User: The target is ferrochelatase from Nitrososphaerota, possibly just one domain of it.

Target sequence: MLPKNGYHYDRLKSSLERALSVLGDSSKQNLLLYLTTHGISFEEGQCSVAEIENALRRVFGSGSTIITDRMHRELQSIPE

Starting antibody Fv, numbered sequentially along each chain: VH: EVKLVESEGGLVQPGSSMKFSCTASGFTFSDYFMAWVRQVPGKGLEWVANINPSGRGADYLDSLKSRFIISRDNAKNILYLQMSSLKSEDTATYYCARQKLVFVFDYWGQGTTLTVSS VL: DIVMTQSQKFMSTSVGDRVSVTCKASQNVLDFVAWYQQKPGQSPKALIYSASNRASGVPDRFTGSGSGTDFTLTINNVQSEDLAYFCQQFFGGTFTFGGGTKLEIK

In silico complex, binder last:
Amino acid sequence: MLPKNGYHYDRLKSSLERALSVLGDSSKQNLLLYLTTHGISFEEGQCSVAEIENALRRVFGSGSTIITDRMHRELQSIPE
Amino acid sequence: EVKLVESEGGLVQPGSSMKFSCTASGFTFSDYFMAWVRQVPGKGLEWVANINPSGRGADYLDSLKSRFIISRDNAKNILYLQMSSLKSEDTATYYCARQKLVFVFDYWGQGTTLTVSS
Amino acid sequence: DIVMTQSQKFMSTSVGDRVSVTCKASQNVLDFVAWYQQKPGQSPKALIYSASNRASGVPDRFTGSGSGTDFTLTINNVQSEDLAYFCQQFFGGTFTFGGGTKLEIK
Repeated sequence: MLPKNGYHYDRLKSSLERALSVLGDSSKQNLLLYLTTHGISFEEGQCSVAEIENALRRVFGSGSTIITDRMHRELQSIPE
Repeated sequence: EVKLVESEGGLVQPGSSMKFSCTASGFTFSDYFMAWVRQVPGKGLEWVANINPSGRGADYLDSLKSRFIISRDNAKNILYLQMSSLKSEDTATYYCARQKLVFVFDYWGQGTTLTVSS
Repeated sequence: DIVMTQSQKFMSTSVGDRVSVTCKASQNVLDFVAWYQQKPGQSPKALIYSASNRASGVPDRFTGSGSGTDFTLTINNVQSEDLAYFCQQFFGGTFTFGGGTKLEIK
């Protein structure tokens, strides 16, 4: 059974964390906290790639592709 | 050495159009977001627009998006700003800038001045 | 839009002093704030990014601090060439600047 996001919980969150590593640890942790306090839940099946991408676009505008392109590459590289 | 050089400015009448260019060297231009920032006399700095590395995605200051178009030519390493329906409040020094990830405009050109006056 | 407010347009100081330039955001911008220096007749120069990280080649007498809505650029050992300082936010897909703070050296 596939979760709502099409990926297991660990895969989506870890892929985002690796993509956010380009920000440095402090900025990454601040952004992750921001996302969770503004409606993004990394609980299994509780958020989608699209919801994360929309949230990042609200923060960075078109610059969000710096992060989202990396996240997509990470999602494709993780075995299921 | 990173270098950004804007085209010469000018004096134009309200309602006119004008196009600025910015020639980039010393870095891989096609890897970077690029931006235009203007400095309005008496009001300071104002971000105008930025454009992604491929040139297919851009953001604008909301009040300018109907009149200003940012574009880039990655083969020639040139950033452009097309401005139409110019108003006196568009009078400013316009800077070409390189955007470092989502953090900062880390390199700026020397600036070029547009004066919109009747 | 996110407004960045630098409430002091001018600050009087002396060579060798320690000065704090402040910037207040109209909403939480996390630590996505940069600081710039501008000398007369020159374009802005990046000093600080992500609230506290020095840009390449920037001396350690410049330090940045803050998170959320309140940000500070601290300048130790003020020199005669220190002039105008601007903050900028990178949150929300827009990039608004503070109005600037000019140091007046006695």

Model: All structures here are predicted, and every change in binding is computed from them rather than measured.

User: What do heavy-chain L101I and light-chain D31N do in the first trial?

Model: Computed binding goes up, and this becomes the baseline. In CDR-H3, I101 adds target V22 to leucine's contact with I66. In CDR-L1, N31 keeps the hydrogen bond to target S27, adds one to S26 and touches N30. An amide can donate as well as accept hydrogen bonds, which may suit this polar patch, though either mutation could be responsible.

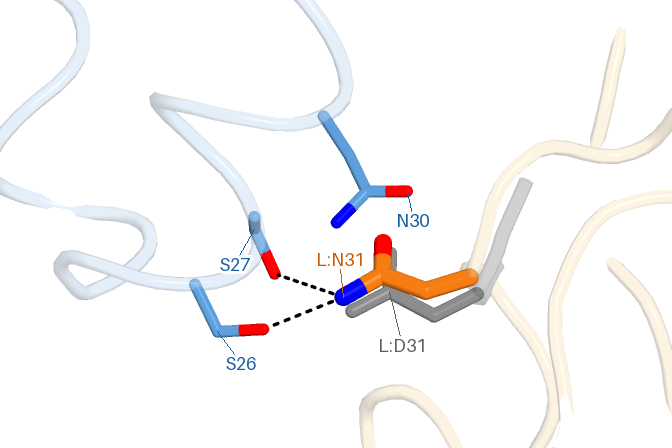
Light-chain D31N near target S26, S27 and N30, with the old side chain gray, the new one orange and the target blue. In every panel, a dashed line is a polar contact in that particular model; the discussion ignores those that don't recur across predictions.

User: What about heavy-chain G57D and V102P with light-chain A55L and F90H?

Model: Computed binding goes up, so all four carry forward. Heavy-chain D57 forms a salt bridge with target R57, where glycine had no steady contact. P102 extends valine's contact with target L23 to F60, I66 and I67. Light-chain H90 still rests against target F60 and now hydrogen-bonds to its backbone, while L55 stays clear of the target.

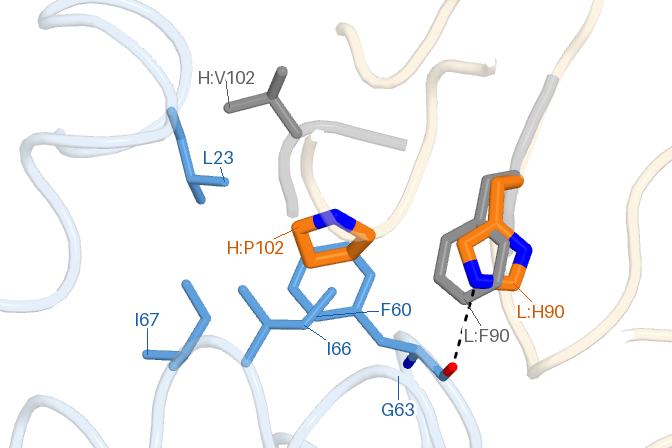
Heavy-chain V102P and light-chain F90H near target L23, F60, I66 and I67, with the old binder laid onto the new pose.

User: And heavy-chain F33I with P102G?

Model: Computed binding goes down sharply. In CDR-H1, I33 keeps target G63 and I66 but loses S62. G102 gives up all of proline's contacts, probably leaving a hydrophobic patch uncovered and the loop more flexible.

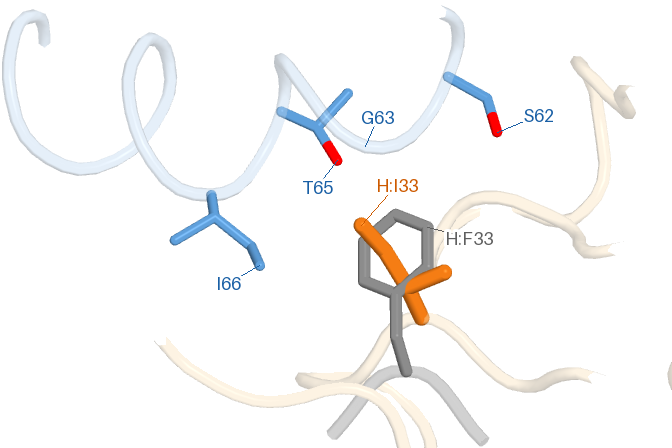
Heavy-chain F33I near target S62, G63 and I66.

User: How do light-chain N31H and G93E fare?

Model: They send computed binding far down. N31 hydrogen-bonded to the target's polar patch, and G93 paired backbone to backbone with target V59. The variant has no reliable predicted placement, so its contacts cannot explain the drop.

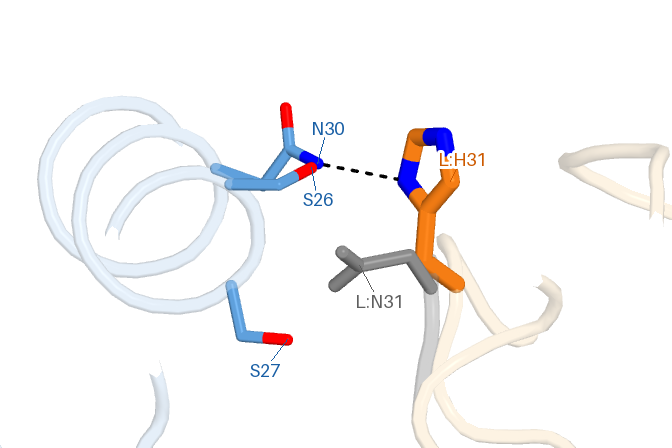
Light-chain N31H near target S26, S27 and N30.

User: What if heavy-chain I101L and P102V restore the starting residues?

Model: Computed binding holds about level, and the baseline stays. L101 keeps target V22 but loses L23, while V102 touches F60 and G63. Compact hydrophobic residues appear fairly interchangeable here.

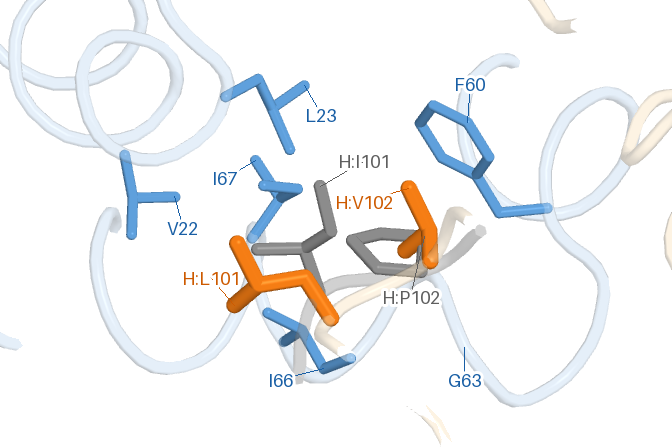
Heavy-chain P102V and I101L near target V22, L23, F60 and G63.

User: What happens with light-chain F91V and G92Y in CDR-L3?

Model: Computed binding goes down. F91 lay against target Y34 and V59, whereas the shorter valine only grazes V59. Y92 preserves the backbone hydrogen bond to V59, so losing the aromatic ring is the likelier cause.

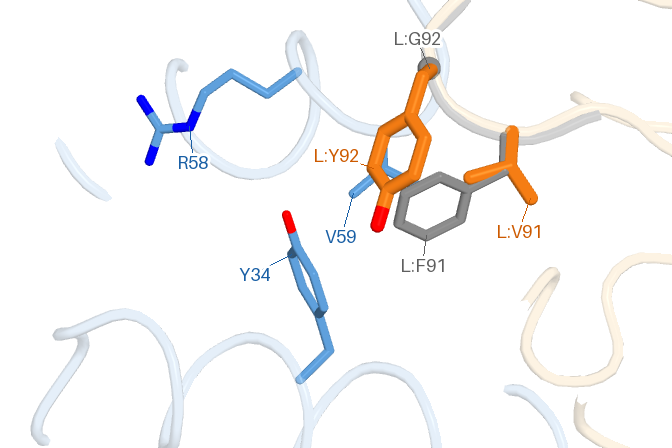
Light-chain G92Y and F91V near target Y34 and V59.

User: How about heavy-chain K100E, I101L and P102F with light-chain H90Y?

Model: Down goes computed binding. Heavy-chain position 100 has no steady contact either way, L101 loses the target, and F102 keeps target L23, I66 and I67 but not F60. Light-chain Y90 loses the hydrogen bond to F60's backbone. A looser fit around F60 may be the cost.

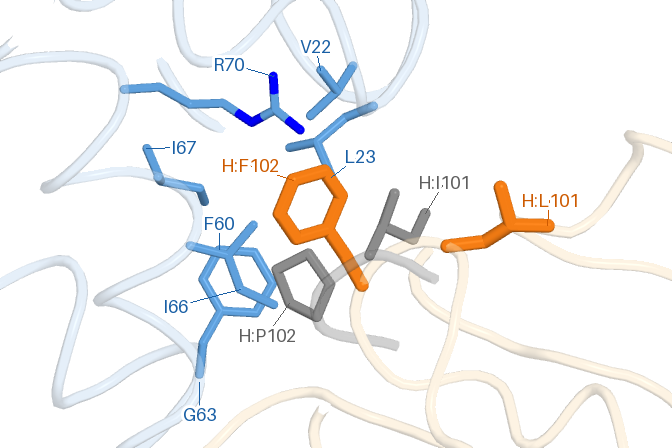
Heavy-chain P102F and I101L near target V22, L23, F60 and I66.

User: And heavy-chain F33T with D59Y?

Model: Computed binding goes down steeply. F33 covered target S62, G63 and I66, and D59 in CDR-H2 hydrogen-bonded to S62's side chain and backbone. The predicted arrangement is too uncertain to say what replaces those contacts.

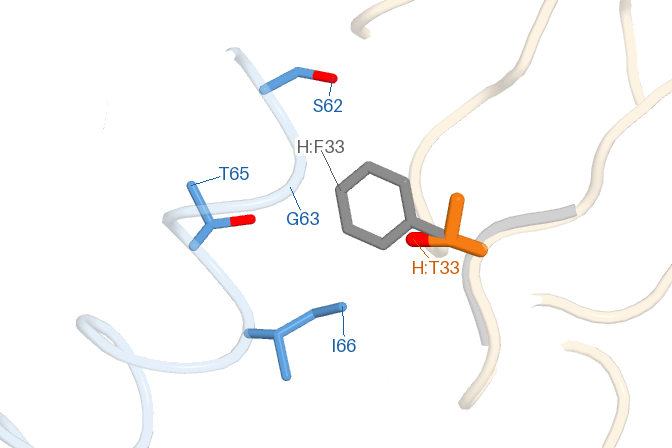
Heavy-chain F33T near target S62, G63 and I66, with the variant laid onto the earlier design's pose.

User: What comes of heavy-chain F33H and P102A with light-chain F32Y and G93R?

Model: Computed binding goes a long way down. Heavy-chain H33 and light-chain Y32 gain hydrogen bonds to the backbones of target S62 and S27, respectively. However, heavy-chain A102 retains only target F60, Y32 loses target L31, and light-chain positions 92 and 93 no longer pair with target V59. These losses seem to outweigh the new bonds.

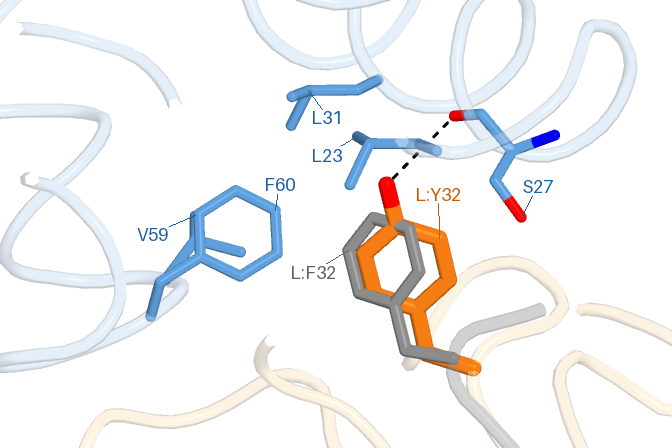
Light-chain F32Y near target S27, L31, V59 and F60.

User: What do light-chain S50N and H90V do?

Model: Computed binding goes down heavily. In CDR-L2, N50 keeps serine's hydrogen bonds to target S27 and the L23 backbone. V90 cannot reproduce histidine's bond to the target F60 backbone and only brushes that residue, making it the stronger suspect.

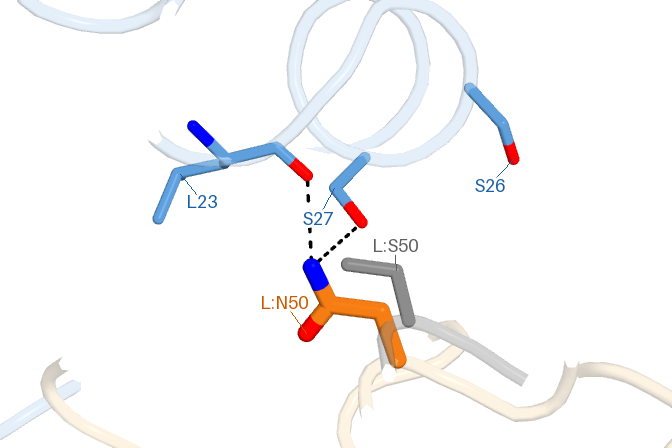
Light-chain S50N near target L23 and S27.

User: And heavy-chain F33L with D57E?

Model: Computed binding goes up, giving a new baseline. L33 keeps target G63 and I66 but releases S62, and the longer E57 maintains the salt bridge to target R57. Heavy-chain N50 now hydrogen-bonds to S62, and D59 settles against target G61 and S62. Leucine may leave room for these polar neighbours, though neither mutation is tested alone.

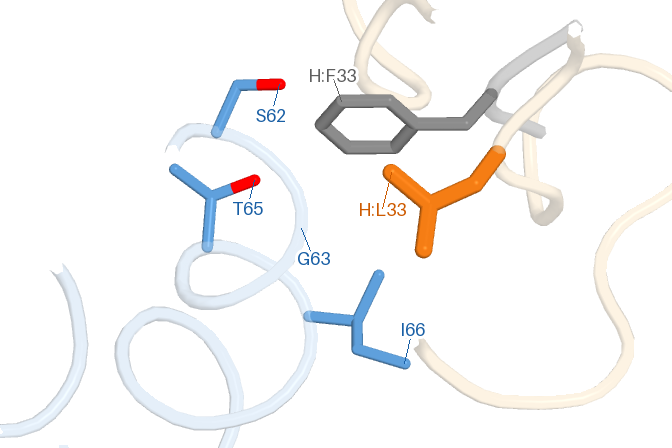
Heavy-chain F33L near target S62, G63 and I66.

User: What about heavy-chain L33F with light-chain L30I, G92D and G93R?

Model: Computed binding goes down substantially. Heavy-chain F33 regains target S62, while N50 loses its bond there. Light-chain I30 keeps target Y34 and adds N30. D92 loses the backbone bond to target V59, though R93 keeps its own and touches R58 and G61. Charged side chains may disturb this close-fitting glycine pair.

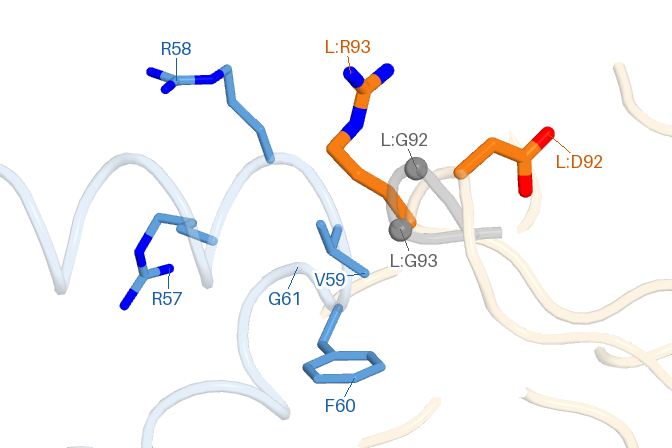
Light-chain G93R and G92D near target R58, V59 and G61.

User: How do heavy-chain I101Y and light-chain G92Q compare?

Model: With these, computed binding goes down. Y101 trades target L23 for V22. Q92 keeps the backbone bond to target V59, but light-chain F32 loses contact with V59. These small shifts do not clearly explain the result.

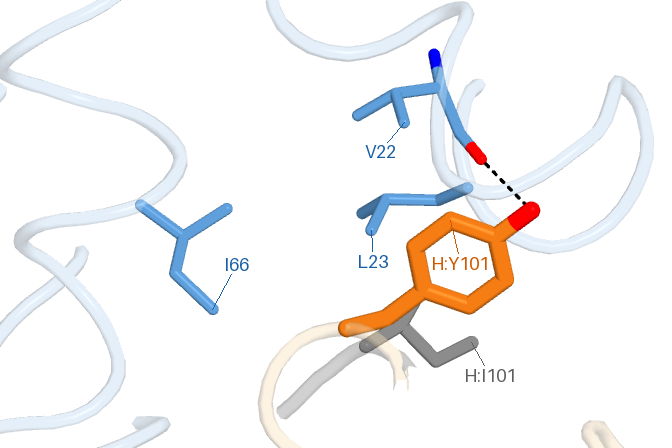
Heavy-chain I101Y near target V22 and L23.

User: And heavy-chain I101M with P102Y?

Model: Computed binding goes far down. M101 moves from target L23 to V22 and I66, and Y102 leaves F60 and G63 for V22. Tyrosine may be too bulky for the space proline fills.

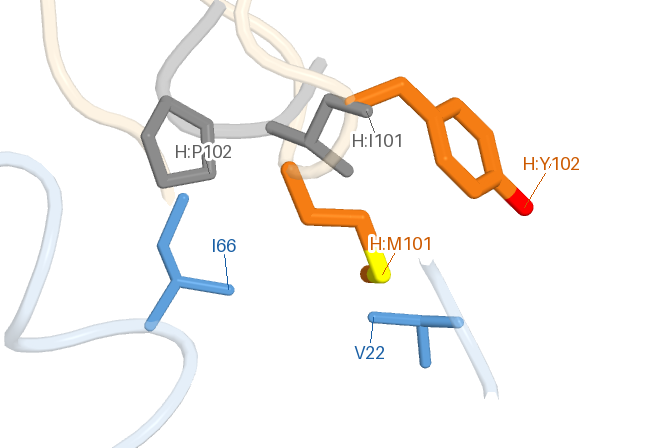
Heavy-chain P102Y and I101M near target V22 and I66, with the old binder laid onto the new pose.

User: What happens with light-chain L30V and Y49Q?

Model: Computed binding goes down markedly. The shorter V30 touches target N30 instead of Y34. Y49, a framework residue, only skimmed target L23, and glutamine makes no lasting contact.

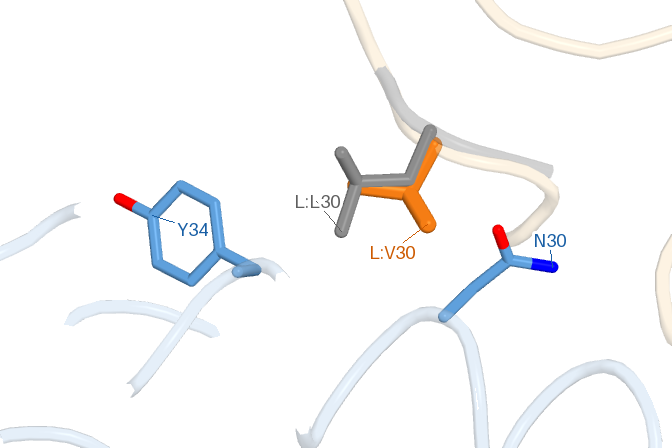
Light-chain L30V near target N30 and Y34.

User: And light-chain L30V with Y49S?

Model: Again computed binding goes down sharply. V30 makes the same trade, and S49 stays off the target. Lost contact with target Y34 could explain both trials, but both also remove Y49, which may support nearby loops.

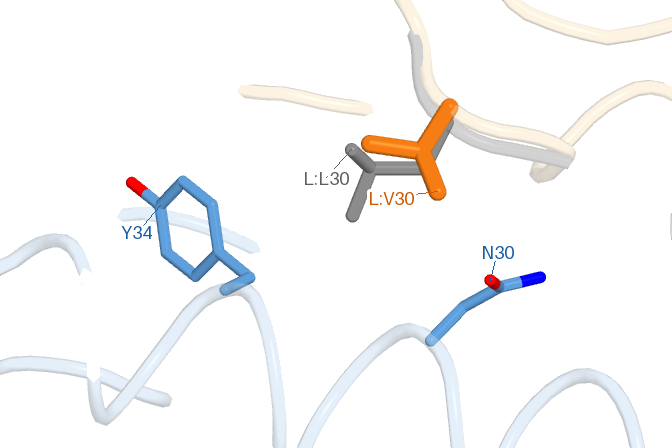
Light-chain L30V near target N30 and Y34.

User: What about heavy-chain P53L with D59Y?

Model: Computed binding goes down by a wide margin. L53 touches target I66 as proline did, but Y59 loses aspartate's hydrogen bonds to target S62. The heavy-chain E57 salt bridge and light-chain H90 hydrogen bond also vanish, suggesting that the ring disrupts the surrounding polar network.

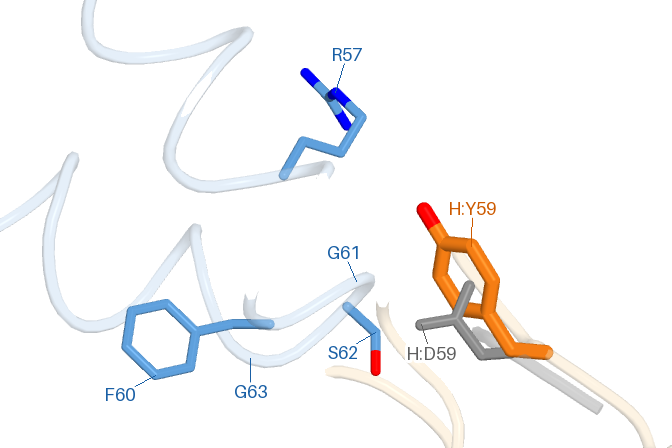
Heavy-chain D59Y near target R57, G61 and S62.

User: And heavy-chain P53L and F103V with light-chain N31Y and F91L?

Model: Computed binding goes down. Heavy-chain L53 keeps target I66, and V103 keeps L23 and F60. Light-chain Y31 loses the hydrogen bonds to target S26 and S27, while L91 loses Y34. The light-chain losses plausibly matter most.

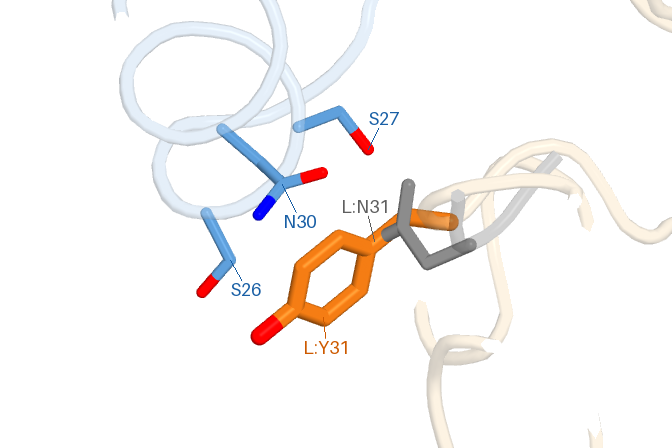
Light-chain N31Y near target S26, S27 and N30.

User: Which design is best overall?

Model: The baseline from trial 11, with computed binding far above the start. It carries heavy-chain F33L, G57E, L101I and V102P, plus light-chain D31N, A55L and F90H.

Final sequence: VH: EVKLVESEGGLVQPGSSMKFSCTASGFTFSDYLMAWVRQVPGKGLEWVANINPSGREADYLDSLKSRFIISRDNAKNILYLQMSSLKSEDTATYYCARQKIPFVFDYWGQGTTLTVSS VL: DIVMTQSQKFMSTSVGDRVSVTCKASQNVLNFVAWYQQKPGQSPKALIYSASNRLSGVPDRFTGSGSGTDFTLTINNVQSEDLAYFCQQHFGGTFTFGGGTKLEIK

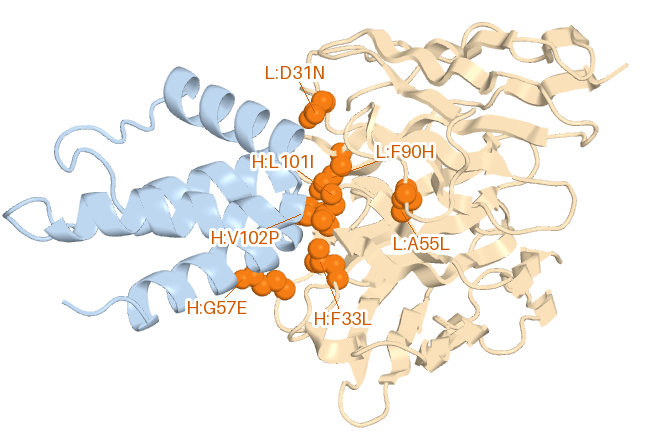
The final complex, with the target pale blue, the binder pale orange and side chains that differ from the start as orange spheres.

User: What does this target want from a binder?

Model: The predictions favor hydrophobic cover over a mostly helical surface, supported by well-placed polar bonds. Since mutations come in groups, individual preferences are inferences.

On the heavy chain, they favor leucine at 33 against target G63 and I66, and I101, P102 and F103 over target L23 and F60, with leucine and valine tolerated together at 101 and 102. Acidic residues at 57 and 59 suit target R57 and S62.

On the light chain, they favor L30 and F91 against target Y34, F32 against V59 and F60, N31 bonding to S26 and S27, and H90 bonding to the F60 backbone. Glycines at 92 and 93 suit backbone pairing with target V59.

The predictions argue against tiny or aromatic residues at heavy-chain 102, tyrosine at heavy-chain 59, shrinking light-chain L30, Y49 or F91, replacing light-chain H90, and crowding the glycine pair with large or charged side chains.